The target is NADPH-dependent 7-cyano-7-deazaguanine reductase from the Bacteroidota/Chlorobiota group.

Target sequence: MDLKSNIVDPYIGQTAEGKKIEFESTDSIEKGELKVFKFNSINQYIKIHTKEFIAVCPFSGLPDVAKIKIEYYPEGKVALELKSLKYYLISFKNVGIYQEEVTKRIHNDLKEILKTKKIRITSKYNVRGGLYTTCIEGKL

Starting antibody Fv, with VH and VL each numbered sequentially: VH: EVQLVESGGGLVQPGGSLRLSCEASEITFDDYFMNWVRQAPGKGLEWVSIILDPSLINYADSVKGRFTISRDNSKNTMYLQMNSLRAEDTAVYYCARETSNYSFEFWGQGTLVTVSS VL: QSVLTQPPSVSAAPGQKVTISCSGSSSNIGSGGVSWYQQLPGTAPKLLIYDNNKRPSGIPDRFSGSKSGTSATLGITGLQTGDEADYYCGTDEAGKNTFVFGGGTKLTVL

The two are predicted to dock like this:
């Protein structure tokens, strides 16, 4: 889609059922919370998942709830510190961001900090309008 | 040939500050753990600080809150900002690059810091 | 204990063998790879052994390393007068992004 300045989404900046729901920009995502520790294994498969991810749908202003799965090999000689990952994921709570962009953003941020190309993010979103969405970014 | 060159040492009074630099030639710092290790006169080696990037920085307890490590990969240079210096900080300060096996393969020649009134 | 324990000194005659011990805990030697460093008088330390028992290029095979449980050992055979130096063991501390050295061992070749 060619996004020009005159395209108007009727849900941008609007409230559901007369309530105004504000959300933050993606600049509020706390990439700086991410920490790693030294880890010397080239072959360990690491899988982390949570059922408690929340962000804000930019269309409706309502919560988007998802399960997030993070899979990687620690080729960068570091592993992800889980307390910091929790704070990073929580920083999405009030951010307006599309489901597909959430998955891409988490992949890009974690790929950079883990210094590995072998990383995959899977998000599974709760039903929206009768549809279930799974977003996958990256390869192992 | 790989070389690490420290600079910025000297004589300083207690409570003073110094900034150490470590410049690399023939190698890059990119994606390597860089460390400061010090040795007081007549004493053994003491690890001081590590940096990879902002996601991994740490310090020995003896210097936490007083020393700040940083790096500028575009200049192949690492820094150690030392504040609130004490007599026990008197040492030769070495910079060292870790290998992927967490050992110090490359060392500089050291720079002497003397903290004395 | 965060301190790795080494004997303060060892000695042996030229041509003989010596071992230098390094004792730690499960949180350092027990979980990390051990490295050994030689420091000749007036010089920077030099890596002799990494990952418990591996030698960098240029280190002769008369230097050897081993690890068992929470203890590590540096072995030097065919001692030469040029081997007179201080020797340090070192390793990471598990989960901390910190490094610890042993107190050092002075080797005298008599």
């Amino acid at each position: 889609m060619d996004l020009k300045s005159n395209i108007v989404d009727p849900y941008i900046g609007q409230t559901a059922e007369g309530k105004k729901i504000e959300f933050e920009s993606t600049d509020s995502i706390e990439k700086g919370e991410l920490k790693v520790f030294k880890f010397n294994s080239i072959n360990q498969y690491i899988k982390i998942h949570t059922k408690e991810f929340i962000a804000v749908c930019p269309f409706s202003g309502l919560p988007d709830v998802a399960k997030i799965k993070i899979e990687y090999y620690p080729e960068g000689k570091v592993a992800l510190e889980l307390k910091s990952l929790k704070y990073y994921l929580i920083s999405f709570k009030n951010v307006g961001i599309y489901q597909e962009e959430v998955t891409k953003r988490i992949h890009n941020d974690l790929k950079e900090i883990l210094k590995t190309k072998k990383i995959r993010i899977t998000s599974k979103y709760n039903v929206r309008g009768g549809l279930y969405t799974t977003c996958i970014e990256g390869k192992l | 040939e790989v070389q690490l060159v420290e600079s910025g040492g000297g004589l300083v009074q207690p409570g003073g500050s110094l900034r150490l630099s470590c410049e690399a030639s023939e190698i890059t710092f990119d994606d390597y753990f860089m460390n400061w290790v010090r040795q007081a006169p007549g004493k053994g080696l003491e690890w001081v600080s590590i940096i990879l990037d902002p996601s991994l920085i740490n310090y020995a307890d003896s210097v936490k809150g007083r020393f700040t490590i940083s790096r500028d990969n575009s200049k192949n240079t690492m820094y150690l900002q030392m504040n609130s210096l004490r007599a026990e900080d008197t040492a030769v300060y070495y910079c060292a690059r870790e290998t992927s096996n967490y050992s110090f393969e490359f060392w500089g020649q050291g720079t002497l810091v003397t903290v004395s009134s | 204990q965060s301190v790795l324990t080494q004997p303060p000194s060892v000695s042996a005659a030229p041509g003989q063998k010596v071992t230098i011990s390094c004792s730690g805990s499960s949180s350092n030697i027990g979980s990390g790879g051990v490295s050994w460093y030689q420091q000749l008088p007036g010089t920077a330390p030099k890596l002799l052994i990494y990952d418990n028992n591996k030698r960098p290029s240029g280190i002769p095979d008369r230097f050897s390393g081993s690890k068992s449980g929470t203890s590590a050992t540096l072995g030097i055979t065919g001692l030469q007068t040029g081997d007179e130096a201080d020797y340090y063991c070192g390793t990471d501390e598990a989960g901390k992004n910190t490094f610890v050295f042993g107190g050092g061992t002075k080797l005298t070749v008599l």

All structures and effects on binding are a prediction model's presumably reasonable guesses, and none was measured.

The first trial, VH Ile50→Asp, was strongly disfavored by the calculation. Ile50, in CDR-H2, had rested against target Lys38, and with aspartate the model found no reliable binding arrangement. An acid beside a lysine may look attractive, but Lys38 already had salt bridges with VH Glu98 and VL Asp92. The replacement probably removed nonpolar support while crowding in more negative charge.

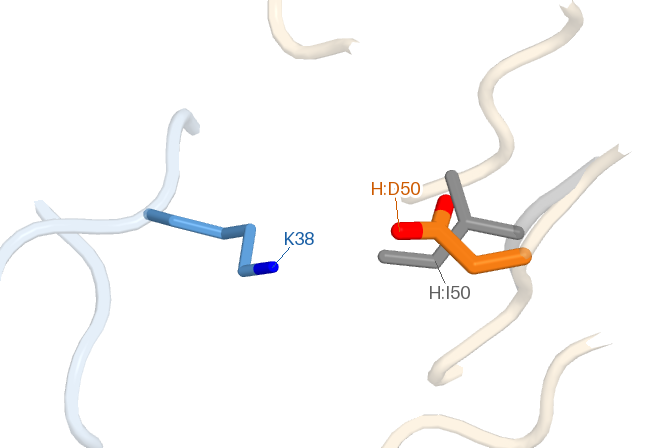
VH Ile50→Asp overlaid on the parent's pose near target Lys38, with the old side chain gray, the new one orange and the target residue blue. The close-ups each come from a single predicted structure, whose polar contacts are dashed; only those that persist from model to model count as bonds in the text.

In the second trial, VL Gly95→Lys made the modelled interaction stronger. The glycine, in CDR-L3, had no lasting contact with the target, whereas the lysine lay against target Phe37. Lysine's long hydrocarbon stem can cover an aromatic ring, which plausibly explains the gain. This variant became the parent sequence.

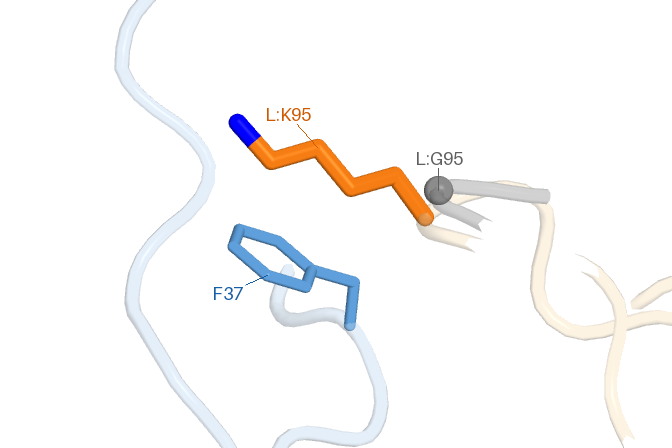
VL Gly95→Lys beside target Phe37.

The third trial combined VH Leu52→Met + VH Glu98→Asp + VH Ser100→Pro + VL Lys95→Gly and was far inferior by the score. In the parent, Leu52 touched target Lys115, Glu98 paired with target Lys38, Ser100 had a backbone hydrogen bond with target Lys77, and Lys95 covered target Phe37. The variant could not be placed with confidence. A shorter acid may have fallen short of Lys38, and proline may have distorted CDR-H3, but the effects could not be separated.

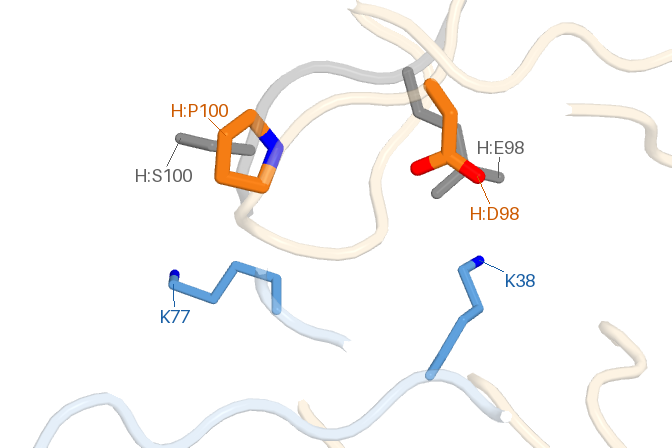
VH Ser100→Pro and VH Glu98→Asp overlaid on the parent's pose, with target Lys38 and Lys77.

The fourth trial, VH Phe33→Leu + VH Leu56→His + VH Tyr102→Arg + VL Asn97→Ser, gave a design much less likely to bind, by the model. Phe33 had contacted target Lys38 and Val78, Leu56 target Val36 and Phe37, and Tyr102 target Lys38, Phe39, Asn40 and Lys77. Asn97 had hydrogen-bonded to the target backbone at Val36 and Lys38. No dependable complex emerged, perhaps because so much support around one strand was altered together. Arginine also brought positive charge toward a lysine-rich surface.

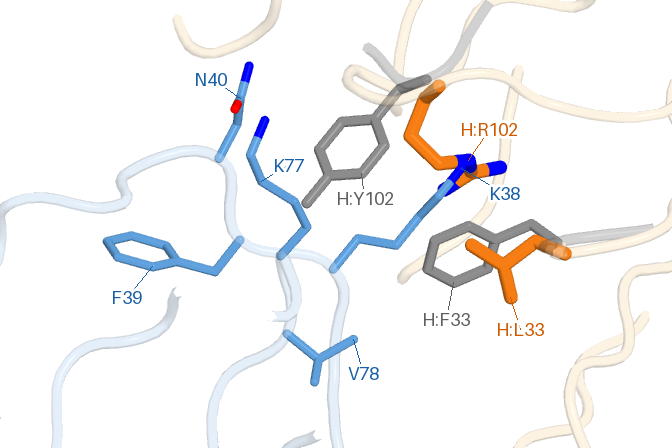
VH Tyr102→Arg and VH Phe33→Leu superimposed on the parent's pose, with target Lys38, Phe39, Asn40, Lys77 and Val78.

VH Tyr102→Asp, the fifth trial, was computed to be unfavorable. The CDR-H3 tyrosine had spread across target Lys38, Phe39, Asn40 and Lys77, hydrogen-bonding to the backbone of Phe39 and Lys77. Aspartate only grazed Lys38. A complementary charge apparently could not make up for the reach and surface of a large ring.

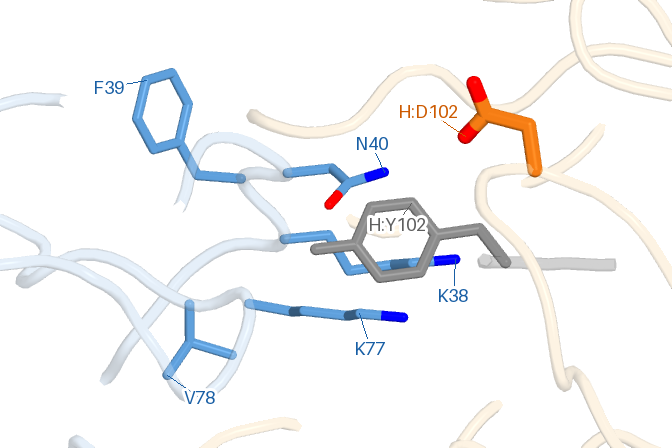
VH Tyr102→Asp among target Lys38, Phe39, Asn40, Lys77 and Val78.

With the sixth trial, VH Asp53→Val + VH Ser55→Gly + VL Asp92→Gln + VL Asn97→Leu, the modelled interaction became much weaker. Asp53 and Asp92 had formed salt bridges with target Lys115 and Lys38, respectively. Ser55 had touched target Ile113 and shared a main-chain hydrogen bond with target Val36. The variant had no well-defined position on the target. Removing both charges and the backbone-binding amide of Asn97 could account for this, and glycine may also have loosened CDR-H2.

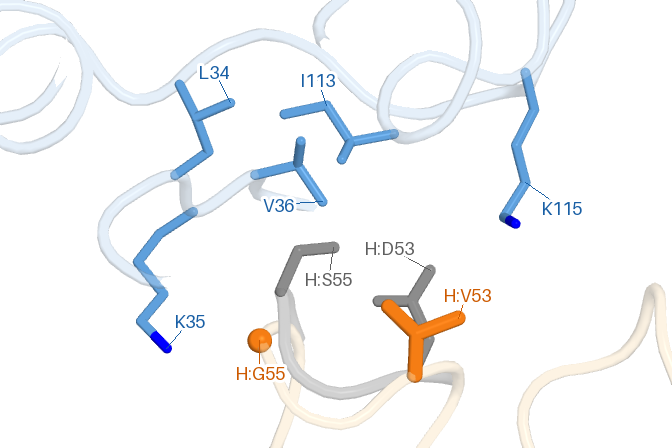
VH Ser55→Gly and VH Asp53→Val overlaid on the parent's pose, with target Leu34, Lys35, Val36, Ile113 and Lys115.

The seventh trial made the single replacement VH Ser55→Tyr, which the calculation strongly disfavored. Tyrosine still touched target Ile113, but the main-chain hydrogen bond with target Val36 was gone. A side chain can disturb a bond it takes no part in: within this version of the loop, accommodating the ring probably displaced the backbone.

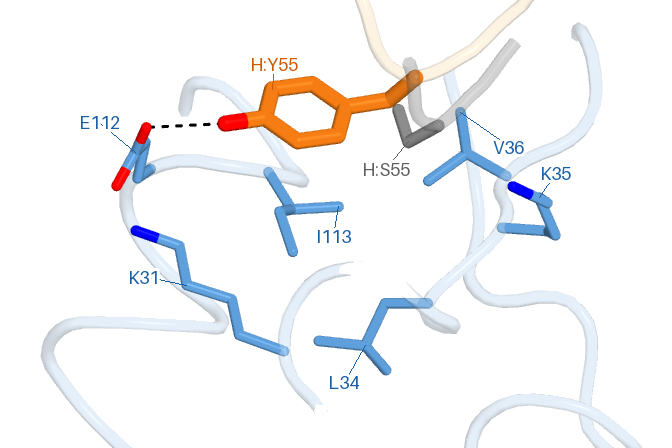
VH Ser55→Tyr with target Lys31, Leu34, Lys35, Val36, Glu112 and Ile113.

The eighth trial, VH Glu98→Met + VH Tyr102→Gly, was computed to be highly unfavorable. Methionine could not reproduce the salt bridge from Glu98 to target Lys38, and glycine had no side chain to cover the patch between target Lys38 and Lys77. The model settled on no convincing complex, presumably because CDR-H3 had lost both an electrostatic and an aromatic anchor.

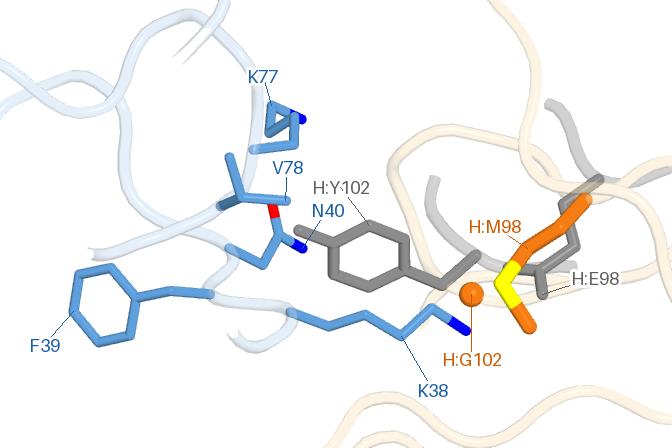
VH Tyr102→Gly and VH Glu98→Met superimposed on the parent's pose, with target Lys38, Phe39, Asn40, Lys77 and Val78.

In the ninth trial, VL Asp92→Gln was inferior by the score. The CDR-L3 aspartate had both leaned on target Lys38 and paired with its charge, while neutral glutamine hardly reached it. Elsewhere, the salt bridge between VH Asp31 and target Lys115 also disappeared. The result suggests that Lys38 is best served by an acid from each chain.

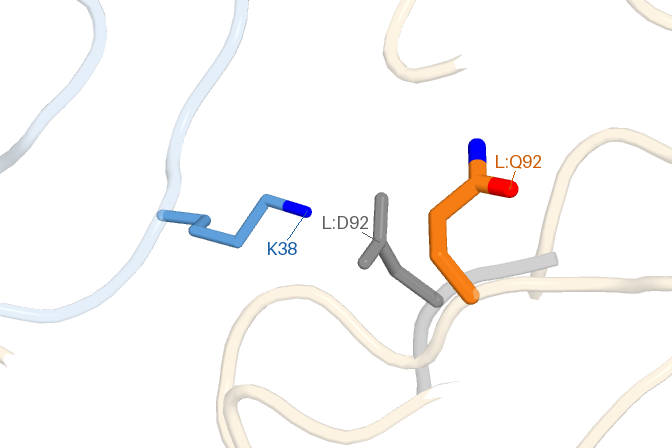
VL Asp92→Gln beside target Lys38.

The tenth trial, VH Pro54→Asp + VH Tyr102→Phe, was favored by the calculation. Asp54 kept the backbone hydrogen bond that proline had made with target Lys35. Phe102 still covered target Lys38, Phe39, Asn40 and Lys77, though without tyrosine's hydrogen bonds, so the ring seems to have mattered more than the hydroxyl. The contacts do not explain the gain, and neither replacement was tested alone. Both entered the parent sequence.

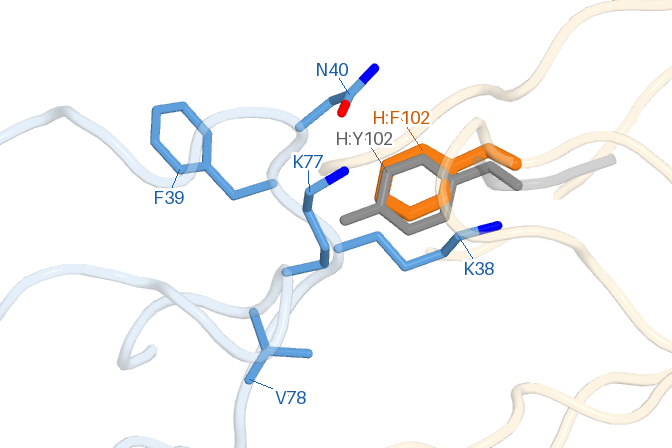
VH Tyr102→Phe among target Lys38, Phe39, Asn40, Lys77 and Val78.

In the eleventh trial, VH Leu56→Ile + VL Ala94→Thr left the antibody far less likely to bind, by the model. Leu56 had fitted against target Val36 and Phe37, and Ala94 against target Lys38, but the variant yielded no trustworthy arrangement. Both new side chains branch at the beta carbon, and bulk so near the backbone may have spoiled a close fit. Either of these seemingly mild replacements could have been responsible.

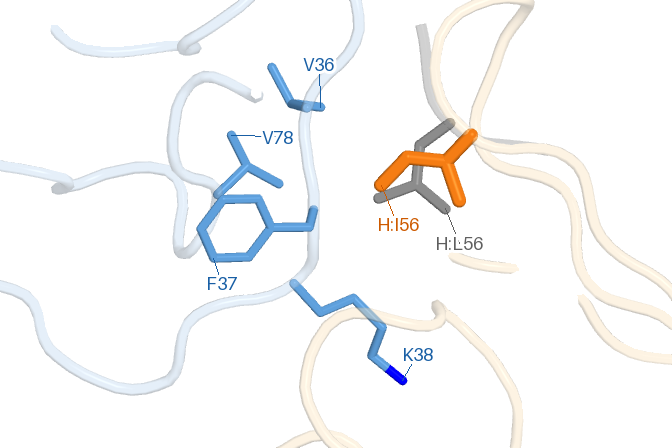
VH Leu56→Ile with target Val36, Phe37, Lys38 and Val78.

The twelfth trial, VH Asp31→Gly + VH Leu52→Phe + VH Ser55→Arg + VL Asn97→Phe, greatly weakened the modelled interaction. Asp31 in CDR-H1 and Leu52 in CDR-H2 had engaged target Lys115, while Ser55 and Asn97 had hydrogen-bonded to the backbone of the target strand. The variant's placement was too uncertain to assign contacts. Three larger side chains may have crowded the interface, and phenylalanine could not supply the hydrogen bonds of an amide.

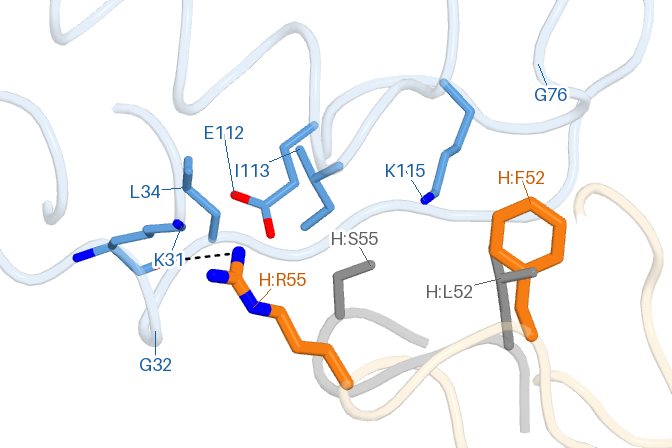
VH Ser55→Arg and VH Leu52→Phe with target Lys31, Gly32, Leu34, Gly76, Glu112, Ile113 and Lys115.

The thirteenth trial combined VH Asp53→Ser + VH Asp54→Pro + VH Ser55→Tyr + VL Ala94→Asp and was superior by the score. Ser53 gave up the salt bridge with target Lys115, the restored Pro54 only brushed target Lys35, and Asp94 lost alanine's contact with target Lys38. Tyr55, however, lay against target Lys31 and Ile113 while keeping the main-chain hydrogen bond with target Val36.

That bond had been lost when the same tyrosine was introduced alone in the seventh trial. Its new surroundings, perhaps Ser53, may have let the loop accommodate the ring, although no single replacement can take the credit. All four were carried into the parent sequence.

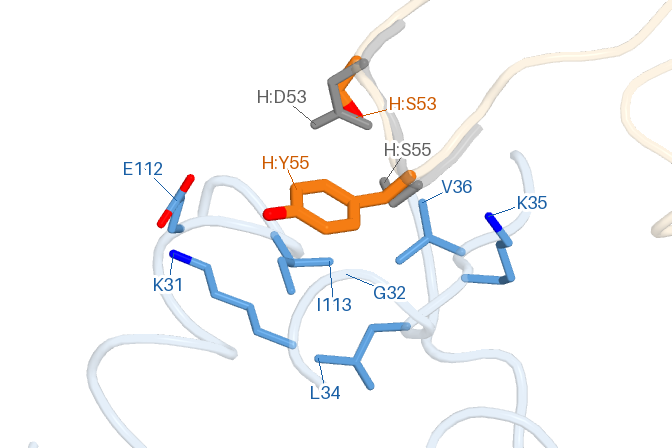
VH Ser55→Tyr and VH Asp53→Ser with target Lys31, Gly32, Leu34, Lys35, Val36, Glu112 and Ile113.

The fourteenth trial, VL Glu93→Gln, left the modelled interaction about the same. Neither side chain at this CDR-L3 position made a persistent contact with the target. The salt bridge from VH Asp31 to target Lys115 was lost without an evident penalty, suggesting that it contributed little. The parent sequence was retained.

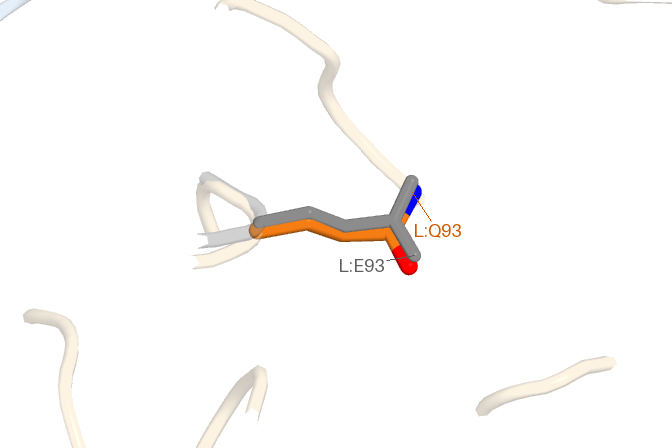
VL Glu93→Gln, with no target residue near enough to be drawn.

The best design overall was therefore that of the thirteenth trial, which differed from the start by VH Asp53→Ser + VH Ser55→Tyr + VH Tyr102→Phe + VL Ala94→Asp + VL Gly95→Lys. It was far superior to the starting design by the score, and its interface was predicted with moderate confidence.

Final sequence: VH: EVQLVESGGGLVQPGGSLRLSCEASEITFDDYFMNWVRQAPGKGLEWVSIILSPYLINYADSVKGRFTISRDNSKNTMYLQMNSLRAEDTAVYYCARETSNFSFEFWGQGTLVTVSS VL: QSVLTQPPSVSAAPGQKVTISCSGSSSNIGSGGVSWYQQLPGTAPKLLIYDNNKRPSGIPDRFSGSKSGTSATLGITGLQTGDEADYYCGTDEDKKNTFVFGGGTKLTVL

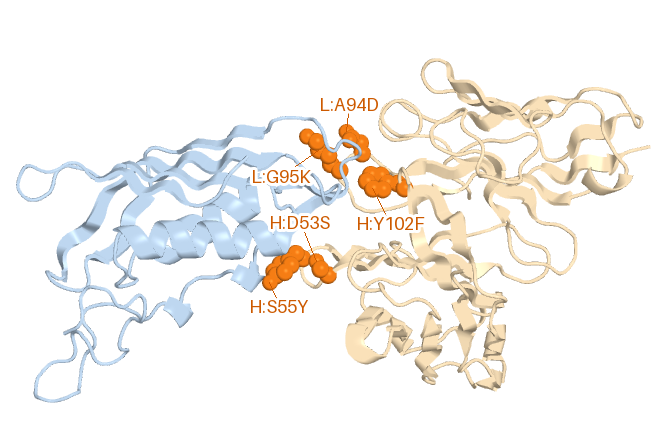
The whole final complex, with the target pale blue, the antibody pale orange and the side chains that differ from the start as orange spheres.

Against this target, the predictions favor a binder built around the strand from Lys35 to Lys38. Target Lys38 is best met by acids at VH 98 and VL 92, with nonpolar support from VH Phe33 and Ile50. An aromatic ring at VH 102 covers the adjoining patch out to target Lys77 and appears not to need a hydroxyl. Along the strand, the favored design uses VH Leu56 against target Val36 and Phe37, the long side chain of VL Lys95 against Phe37, and hydrogen bonds to the target backbone from VL Asn97 and the main chain of VH 55. Tyrosine at VH 55 can reach target Lys31 and Ile113, but it was favored only in a setting that preserved that main-chain bond.

The predictions argue against neutralizing the acids around Lys38, removing the ring at VH 102, or trading nonpolar contacts for acids merely because the target is rich in lysine. The salt bridges to target Lys115 appear more dispensable. VH Phe33, Leu56 and Glu98 and VL Asn97 were replaced only in combinations, so the case for keeping them rests on their modelled contacts and on those joint outcomes.